# Nanobody design against a Bacteroidota WYL domain-containing protein

The nanobody covers a largely helical surface on a WYL domain-containing protein from Bacteroidota. One part of this surface is polar, formed by a loop and the serine- and threonine-bearing start of a helix. Beside it, another helix exposes a hydrophobic patch.

Target sequence: MPFNKEASIRYMIIDSCLTDRYKPFPSIFDLMEKCEVRLGKQFSVSTIQKDIKAMKEDEELGYMAPIRYSRSEDGYYYADENYTIKKVPLNSDEIESLEFAAGIL

Starting nanobody sequence: QVQLQESGGGLVQAGGSLRLSCAASGSISSIDAMGWYRQAPGKLRELVAAILSDGQILYADSVKGRFTISRDNAKNTVYLQMNSLKAEDTAVYYCNASRNKGGIDIQYWGQGTQVTVSS

Modelled complex:
Amino acid sequence: MPFNKEASIRYMIIDSCLTDRYKPFPSIFDLMEKCEVRLGKQFSVSTIQKDIKAMKEDEELGYMAPIRYSRSEDGYYYADENYTIKKVPLNSDEIESLEFAAGIL
Amino acid sequence: QVQLQESGGGLVQAGGSLRLSCAASGSISSIDAMGWYRQAPGKLRELVAAILSDGQILYADSVKGRFTISRDNAKNTVYLQMNSLKAEDTAVYYCNASRNKGGIDIQYWGQGTQVTVSS
Repeated sequence: MPFNKEASIRYMIIDSCLTDRYKPFPSIFDLMEKCEVRLGKQFSVSTIQKDIKAMKEDEELGYMAPIRYSRSEDGYYYADENYTIKKVPLNSDEIESLEFAAGIL
Repeated sequence: QVQLQESGGGLVQAGGSLRLSCAASGSISSIDAMGWYRQAPGKLRELVAAILSDGQILYADSVKGRFTISRDNAKNTVYLQMNSLKAEDTAVYYCNASRNKGGIDIQYWGQGTQVTVSS
């Protein structure tokens, strides 16, 4: 299972934006700004879009986050208001991938 | 390495138009996105518009309907057509090219071109 430490931190920052009750519906620009503030470096739009796509669709990551875009609010949201990646347990595929990686090291 | 060469900035009256160009050279086949940022004095550099390798286009809300980004793949050049210019559009405009390699954000910047809109 490949991992990217910086991307993992960005996923947590994006999750914090999507769960923030003070500023619902963060735009792509809001996400980029928050990552810049928290990590001290500017990230490209392509990186943030790939992060969102990975959080939604990457089966190896396993979040399968219900991230959607609202045209009326011009921003992203979780379709499940109680969702956070912080509550996602490892699934059997992630456990198998971790065991496989540990076995070849 | 990617080199970016900008042109087209200058002084223009409010309500006027300018077209910025950014020619890319070097290892450009791996670029995921190209676009334009701007930085006004005392402000952070902000994304204005981007075009991704799959053709997706993004605009900041402040420029939607006034600015148009386009790309000429044969010339490896990205354009920003700026119409209905306002004083608040005054800034240094930077061309940006980016790629994400294995989750690592890699960006290239032009030298910047000044756009000044007189009111």

Residues are numbered sequentially along each chain, not by an antibody scheme. All structures here are computational predictions, and each effect is calculated from the modelled interface rather than measured.

At the start, the nanobody's CDR3 lies along target residues Gln42 to Lys50, with CDR1 and CDR2 alongside, and its framework covers target Phe29 and Met32. Each mutant is compared with the parent sequence, meaning the best design up to that point.

## 1. D32Y and Y59F

This pair of changes is computed to be strongly unfavorable. In the parent sequence, CDR1 Asp32 rests against target Ser46 and forms a salt bridge with target Lys50, while CDR2 Tyr59 only grazes target Phe29. The mutant has no reliable predicted pose. A bulky ring at position 32 may crowd the helix, but the changes are not tested separately, and neither is kept.

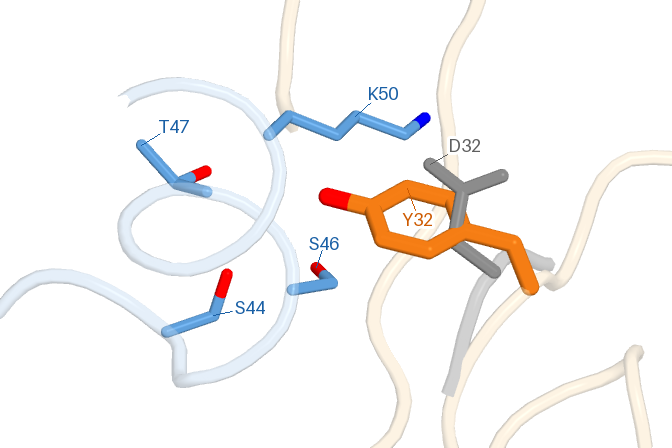
D32Y laid onto the parent's pose near target Ser44, Ser46, Thr47 and Lys50, with the old side chain gray, the new one orange and target residues blue. Throughout, dashed lines are the polar contacts of just the one model drawn; only those that persist from model to model count as bonds in the text.

## 2. L58F and D105N

Together, L58F and D105N are computed to be highly unfavorable. CDR2 Leu58 has only marginal contact with target Val45. CDR3 Asp105 is far more involved, packing against target Phe43, Ser44 and Thr47 and hydrogen bonding to Ser44, including its backbone, and to Thr47. The mutant cannot be placed with confidence. Disturbing that network is a plausible cause, although this pair alone cannot establish it.

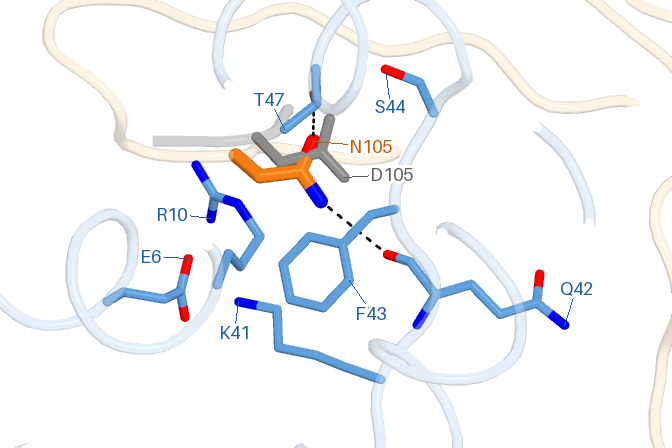
D105N with target residues including Gln42, Phe43, Ser44 and Thr47.

## 3. A33S and L52A

The mutant carrying A33S and L52A is computed to be unfavorable. CDR1 Ala33 sits at the edge of target Ser46, and CDR2 Leu52 packs against target Gln49. Alanine removes most of the leucine side chain, while serine adds a hydroxyl close to the helix. Either could matter, and the predicted pose is too uncertain to tell.

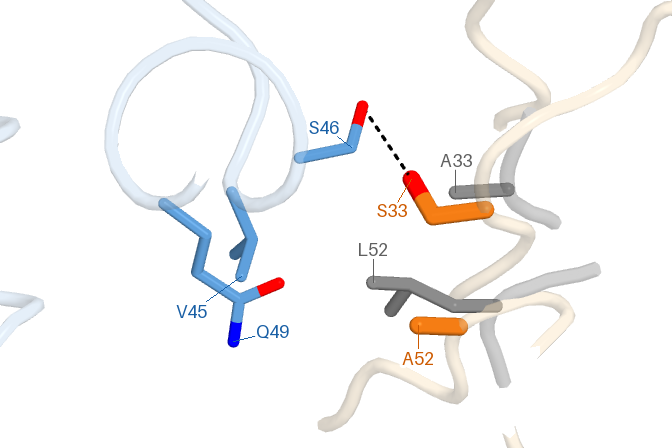
L52A and A33S beside target Val45, Ser46 and Gln49.

## 4. S98H

S98H is computed to be strongly unfavorable. In the parent sequence, CDR3 Ser98 hydrogen bonds to target Ser46. Histidine can also form hydrogen bonds, but its rigid ring may be too large to present them at this close range. No dependable pose emerges, and serine stays.

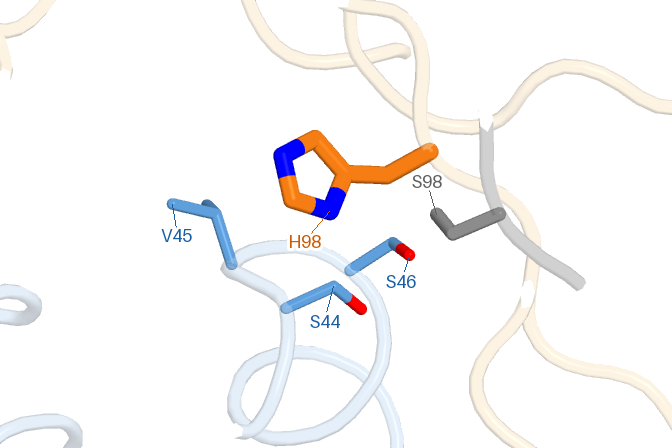
S98H beside target Ser44, Val45 and Ser46.

## 5. L52W

Tryptophan at position 52 is computed to be very unfavorable. The nanobody's Leu52 lies against target Gln49, and the mutant loses a well-defined pose. The likely reading is that this space accommodates a leucine but not a broad, fused ring system.

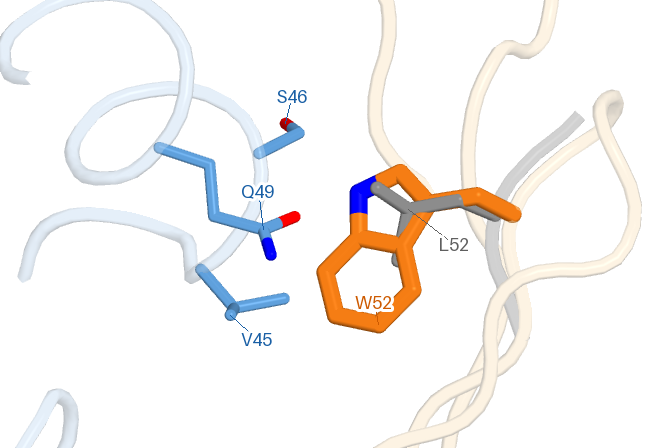
L52W laid onto the parent's pose near target Val45, Ser46 and Gln49.

## 6. D105N

On its own, D105N is computed to be strongly unfavorable, so it is enough to account for the result of mutant 2. Asparagine is about the size of the nanobody's Asp105, but it loses the charge and replaces an acceptor oxygen with a donor group. The pose becomes uncertain, suggesting that target Ser44 and Thr47 need a carboxylate to accept their hydrogen bonds.

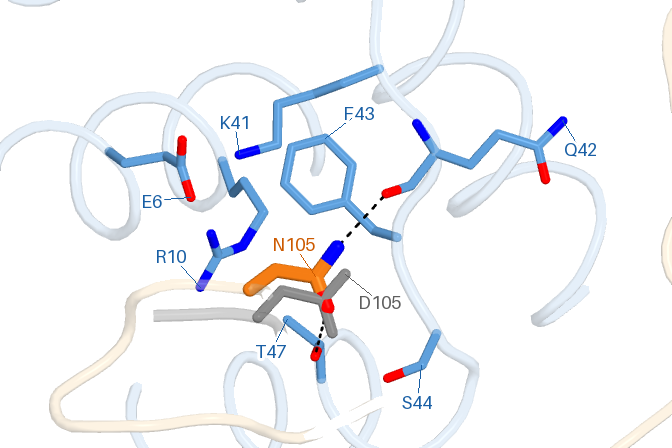
D105N with target residues including Gln42, Phe43, Ser44 and Thr47.

## 7. S30G and N100D

The combination of S30G and N100D is computed to be roughly neutral. CDR1 position 30 makes no consistent target contact as either serine or glycine. In CDR3, Asp100 keeps the hydrogen bond to target Thr47 and the packing on target Lys50 seen with Asn100, and adds a backbone hydrogen bond to Lys50. That addition brings no clear overall gain, and the parent sequence is retained.

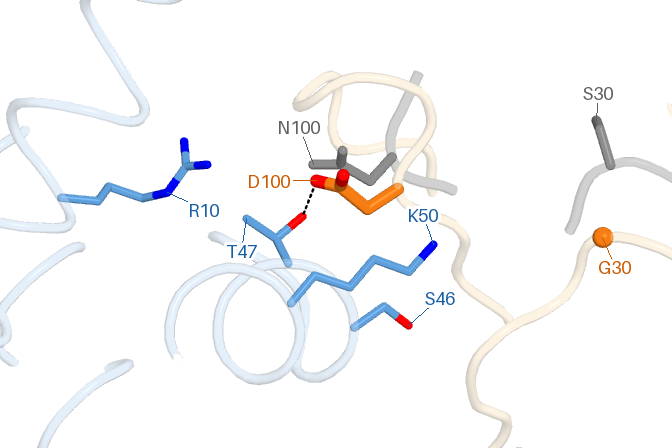
N100D and S30G, shown with target Arg10, Ser46, Thr47 and Lys50.

## 8. S98N and R99Y

These neighboring CDR3 changes are computed to be favorable. Where Ser98 simply hydrogen bonds to target Ser46, Asn98 keeps that interaction, also bonds to the Ser46 backbone and packs against target Ser44. Arg99 has no stable target contact, and Tyr99 only brushes Ser46. The amide's extra reach offers a plausible explanation, but the gain belongs to the pair. Both changes enter the parent sequence.

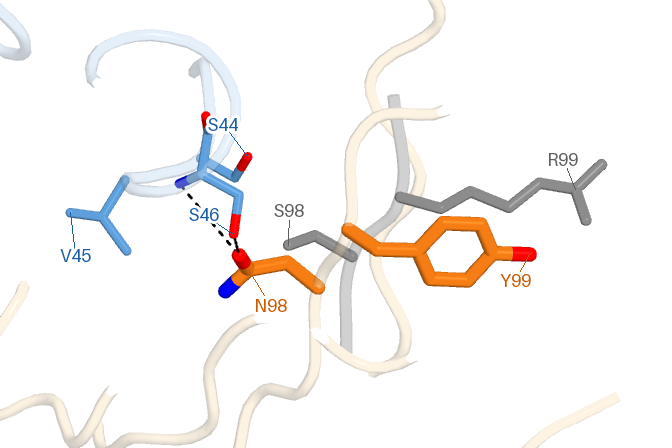
S98N and R99Y beside target Ser44, Val45 and Ser46.

## 9. D105E

D105E is computed to be highly unfavorable. Glutamate preserves the charge of the nanobody's Asp105 but carries it one methylene farther from the backbone, and no confident placement is found. Taken with D105N, this suggests that the hydrogen bonds to target Ser44 and Thr47 depend on both the carboxylate and its exact position.

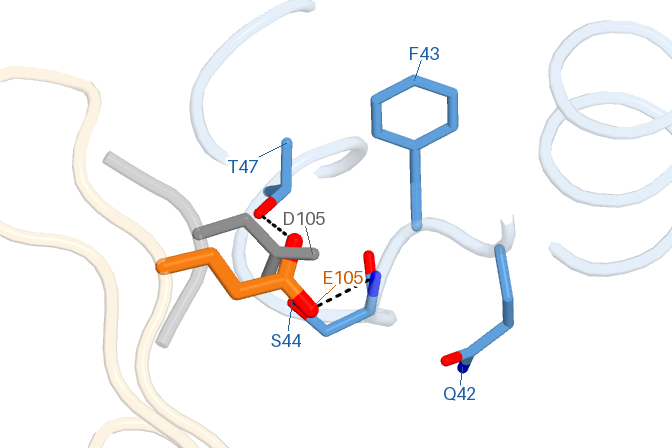
D105E beside target Gln42, Phe43, Ser44 and Thr47.

## 10. L52T and N100M

Introducing L52T with N100M is computed to be strongly unfavorable. The nanobody's Leu52 packs on target Gln49, while its Asn100 lies against target Thr47 and Lys50, hydrogen bonding to the former and, through backbone, to the latter. Threonine is shorter than leucine, and methionine lacks the polar amide. With no trustworthy pose for the mutant, the loss cannot be assigned to either change.

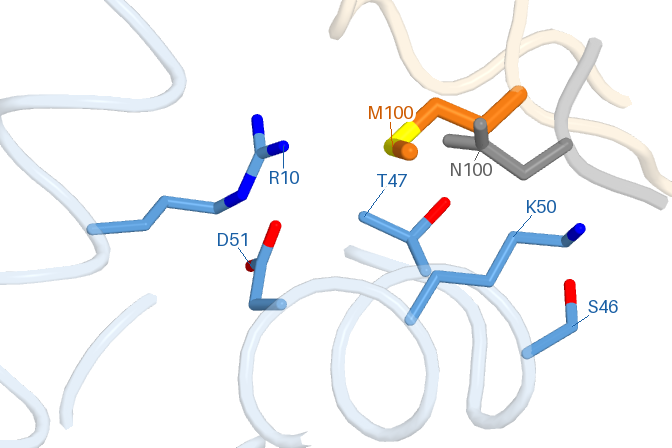
N100M with target Arg10, Ser46, Thr47, Lys50 and Asp51.

## 11. Q107E

The change Q107E is computed to be very unfavorable. CDR3 Gln107 hydrogen bonds to target Gln42 and rests on target Ser44. Glutamate has nearly the same shape, but it cannot donate a side-chain hydrogen bond and brings a negative charge close to the nanobody's own Asp105. Either feature might explain why the pose is no longer well determined.

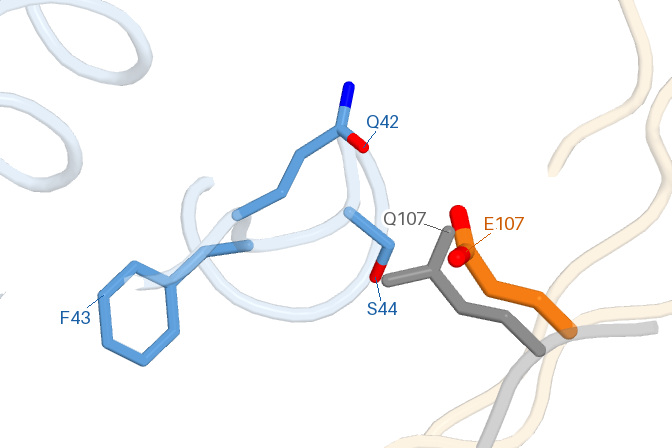
Q107E beside target Gln42, Phe43 and Ser44.

## 12. Y59N

Y59N is computed to be favorable and is carried into the parent sequence. Both tyrosine and asparagine at this CDR2 position make only glancing contact with target Phe29. Elsewhere, the hydrogen bond from the nanobody's Gln56 to target Gln49 disappears. The contacts do not explain the improvement, though it indicates that neither the ring nor that bond is essential in the model.

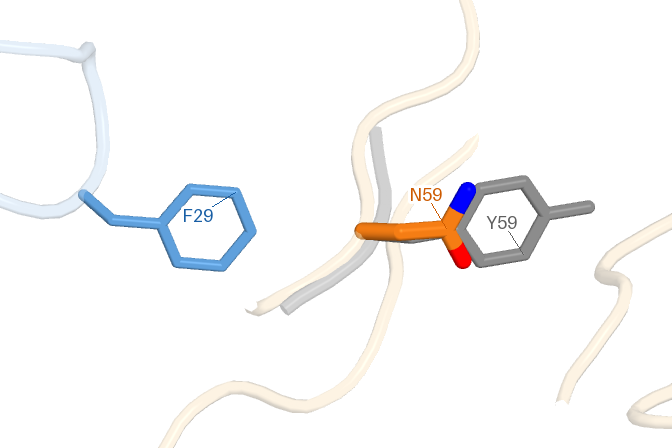
Y59N beside target Phe29.

## 13. Q107L

Leucine at position 107 is computed to be strongly unfavorable. It could in principle pack against target Ser44 as the nanobody's Gln107 does, but its side chain cannot hydrogen bond to target Gln42. The predicted pose is unreliable. Since glutamate also fares badly, the site appears to prefer a neutral amide that can donate as well as accept.

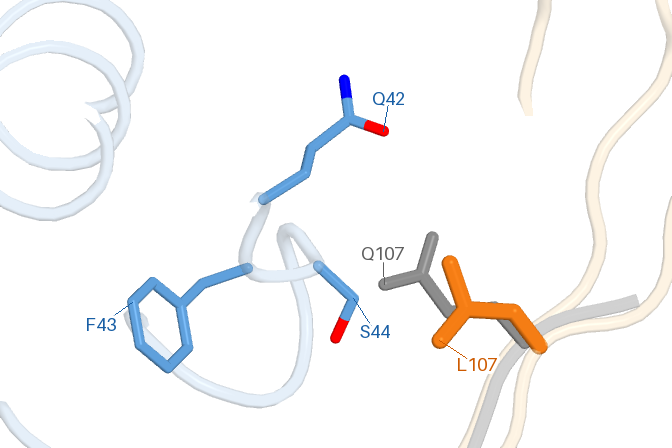
Q107L beside target Gln42, Phe43 and Ser44.

## 14. D32N

D32N is computed to be favorable. In the current parent sequence, CDR1 Asp32 makes only slight contact with target Ser46, and its original salt bridge to target Lys50 is no longer seen. Asn32 forms a hydrogen bond to Ser46. The change probably trades a little-used charge for a well-placed polar contact without adding bulk, and the mutant becomes the parent sequence.

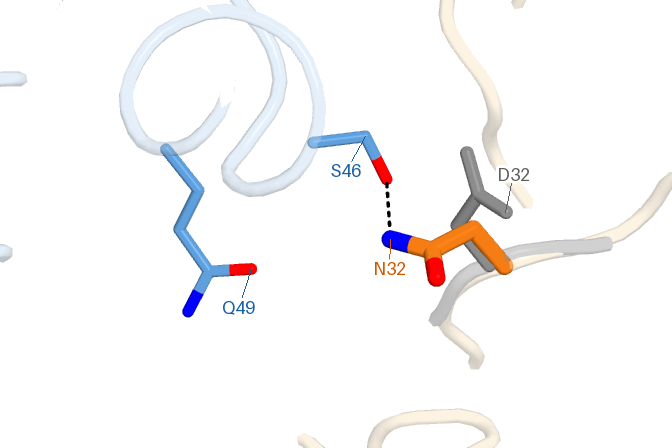
D32N beside target Ser46 and Gln49.

## 15. L52W

In the updated background, L52W is computed to be highly unfavorable. The nanobody's Leu52 now only skims target Gln49, yet tryptophan again leaves the complex without a confident pose. A light contact need not mean spare room: the larger ring may still collide with the helix or disturb the nanobody's own loops.

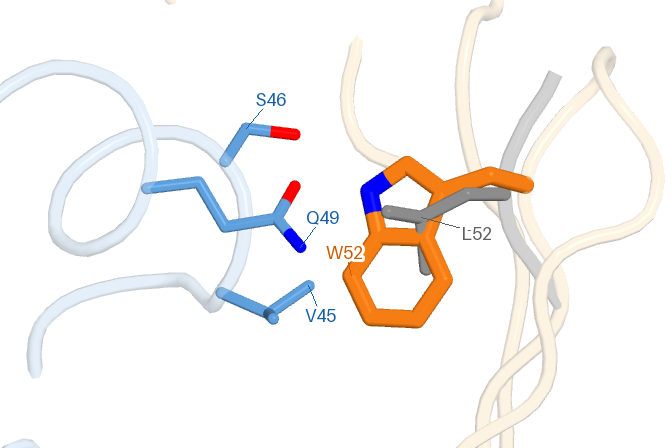
L52W laid onto the parent's pose near target Val45, Ser46 and Gln49.

## 16. N100D

As a single change, N100D is computed to be unfavorable. The nanobody's Asn100 now hydrogen bonds to and packs against both target Thr47 and Lys50. Asp100 retains the packing and the Thr47 bond, while a salt bridge replaces the hydrogen bond to Lys50. The ion pair may not repay the cost of removing water from a charged group. Aspartate also brings no gain in mutant 7, which has a different background and includes S30G.

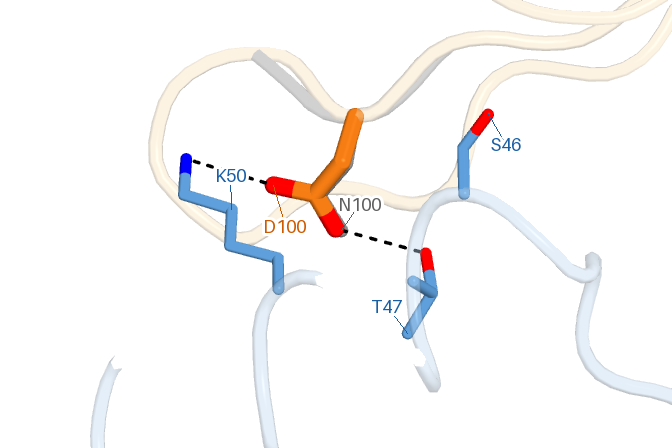
N100D beside target Ser46, Thr47 and Lys50.

## 17. N98L

Replacing Asn98 with leucine is computed to be strongly unfavorable. This nanobody residue packs on target Ser44 and hydrogen bonds to target Ser46, including its backbone. Leucine is similar in shape but has no polar group to satisfy those partners, and the mutant cannot be positioned reliably. Alongside the histidine result, this points to a need for a side chain that is both compact and polar.

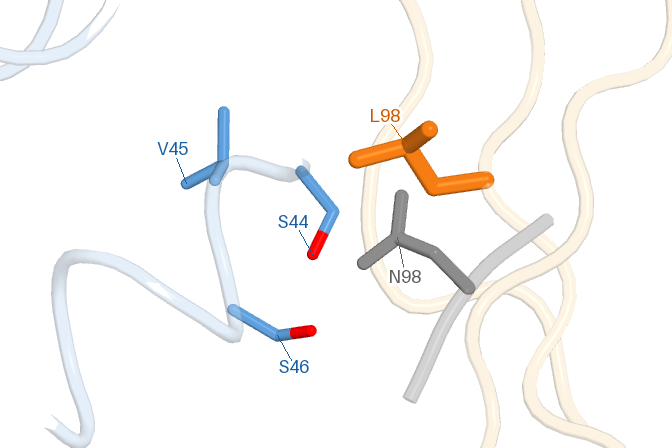
N98L beside target Ser44, Val45 and Ser46.

## 18. L52W and N100D

Combined, L52W and N100D are computed to be very unfavorable. The changes put a large ring near target Gln49 and a charge where the nanobody's Asn100 bonds to target Thr47 and Lys50. No convincing pose results. Each is unfavorable alone in this parent sequence, and the tryptophan would be sufficient to explain a loss this large.

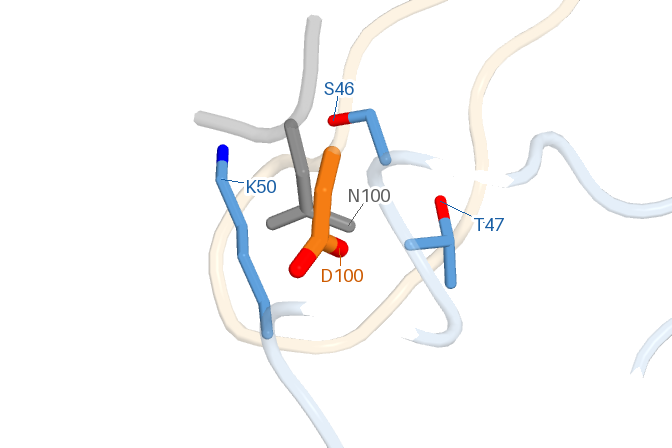
N100D with target Ser46, Thr47 and Lys50.

## 19. L52W and G103N

Pairing L52W with G103N is computed to be strongly unfavorable. In the parent sequence, Leu52 lightly touches target Gln49, and CDR3 Gly103 makes a backbone hydrogen bond to target Asn4. The mutant's pose is uncertain. Adding a side chain at position 103 could restrict the loop, but L52W already has a large effect alone, so little can be concluded about G103N.

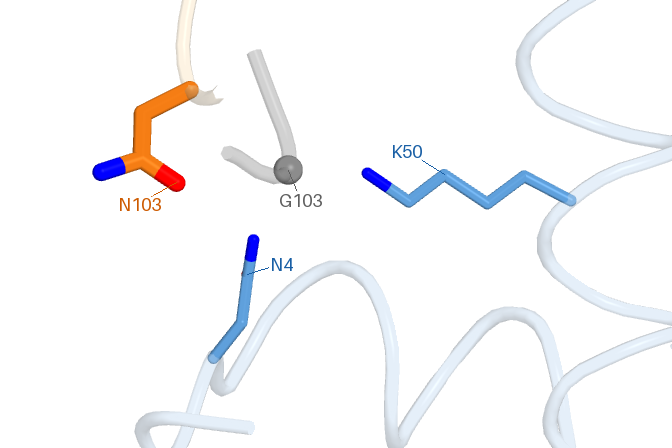
G103N laid onto the parent's pose near target Asn4 and Lys50.

## Final design and target preferences

The best design is mutant 14, which carries D32N, Y59N, S98N and R99Y. It is computed to be much more favorable than the starting nanobody, and its interface is predicted with confidence.

Final nanobody sequence: QVQLQESGGGLVQAGGSLRLSCAASGSISSINAMGWYRQAPGKLRELVAAILSDGQILNADSVKGRFTISRDNAKNTVYLQMNSLKAEDTAVYYCNANYNKGGIDIQYWGQGTQVTVSS

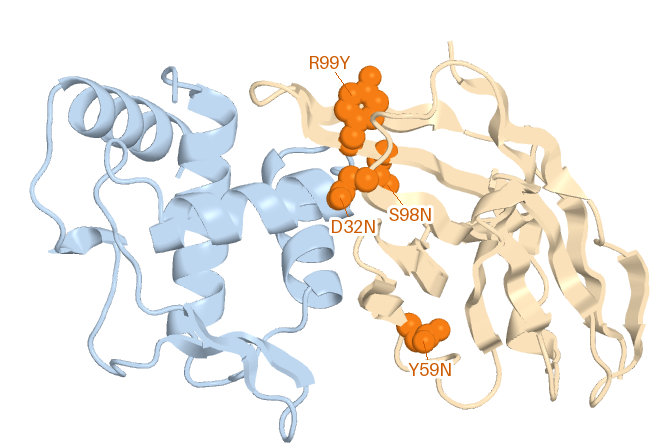
The whole final complex, with the target pale blue, the nanobody pale orange and side chains that differ from the start as orange spheres.

The predictions favor short, precisely placed polar side chains along target Gln42 to Lys50. Nanobody position 105 needs aspartate for target Ser44 and Thr47, and position 107 does best with glutamine facing target Gln42. Asparagine suits positions 32 and 98, at target Ser46, and position 100, at target Thr47 and Lys50.

Around this core, the nanobody's Leu47, Leu58 and Ala60 cover the hydrophobic patch of target Ile28, Phe29 and Met32. Its Tyr37 bonds to target Gln42, the Gly103 backbone reaches target Asn4, and Lys64 pairs with target Asp74, although the nanobody's Asp61 places a like charge nearby. None of these positions is tested in isolation. Position 59 does better with asparagine than tyrosine, while no replacement tried improves on Leu52.

The predictions argue against tryptophan at nanobody position 52, histidine or leucine at 98, and leucine at 107. They also disfavor exchanging an amide for an acid at 100 or 107, and even conservative changes to Asp105. On this surface, hydrogen-bond geometry appears to count for more than added bulk or charge.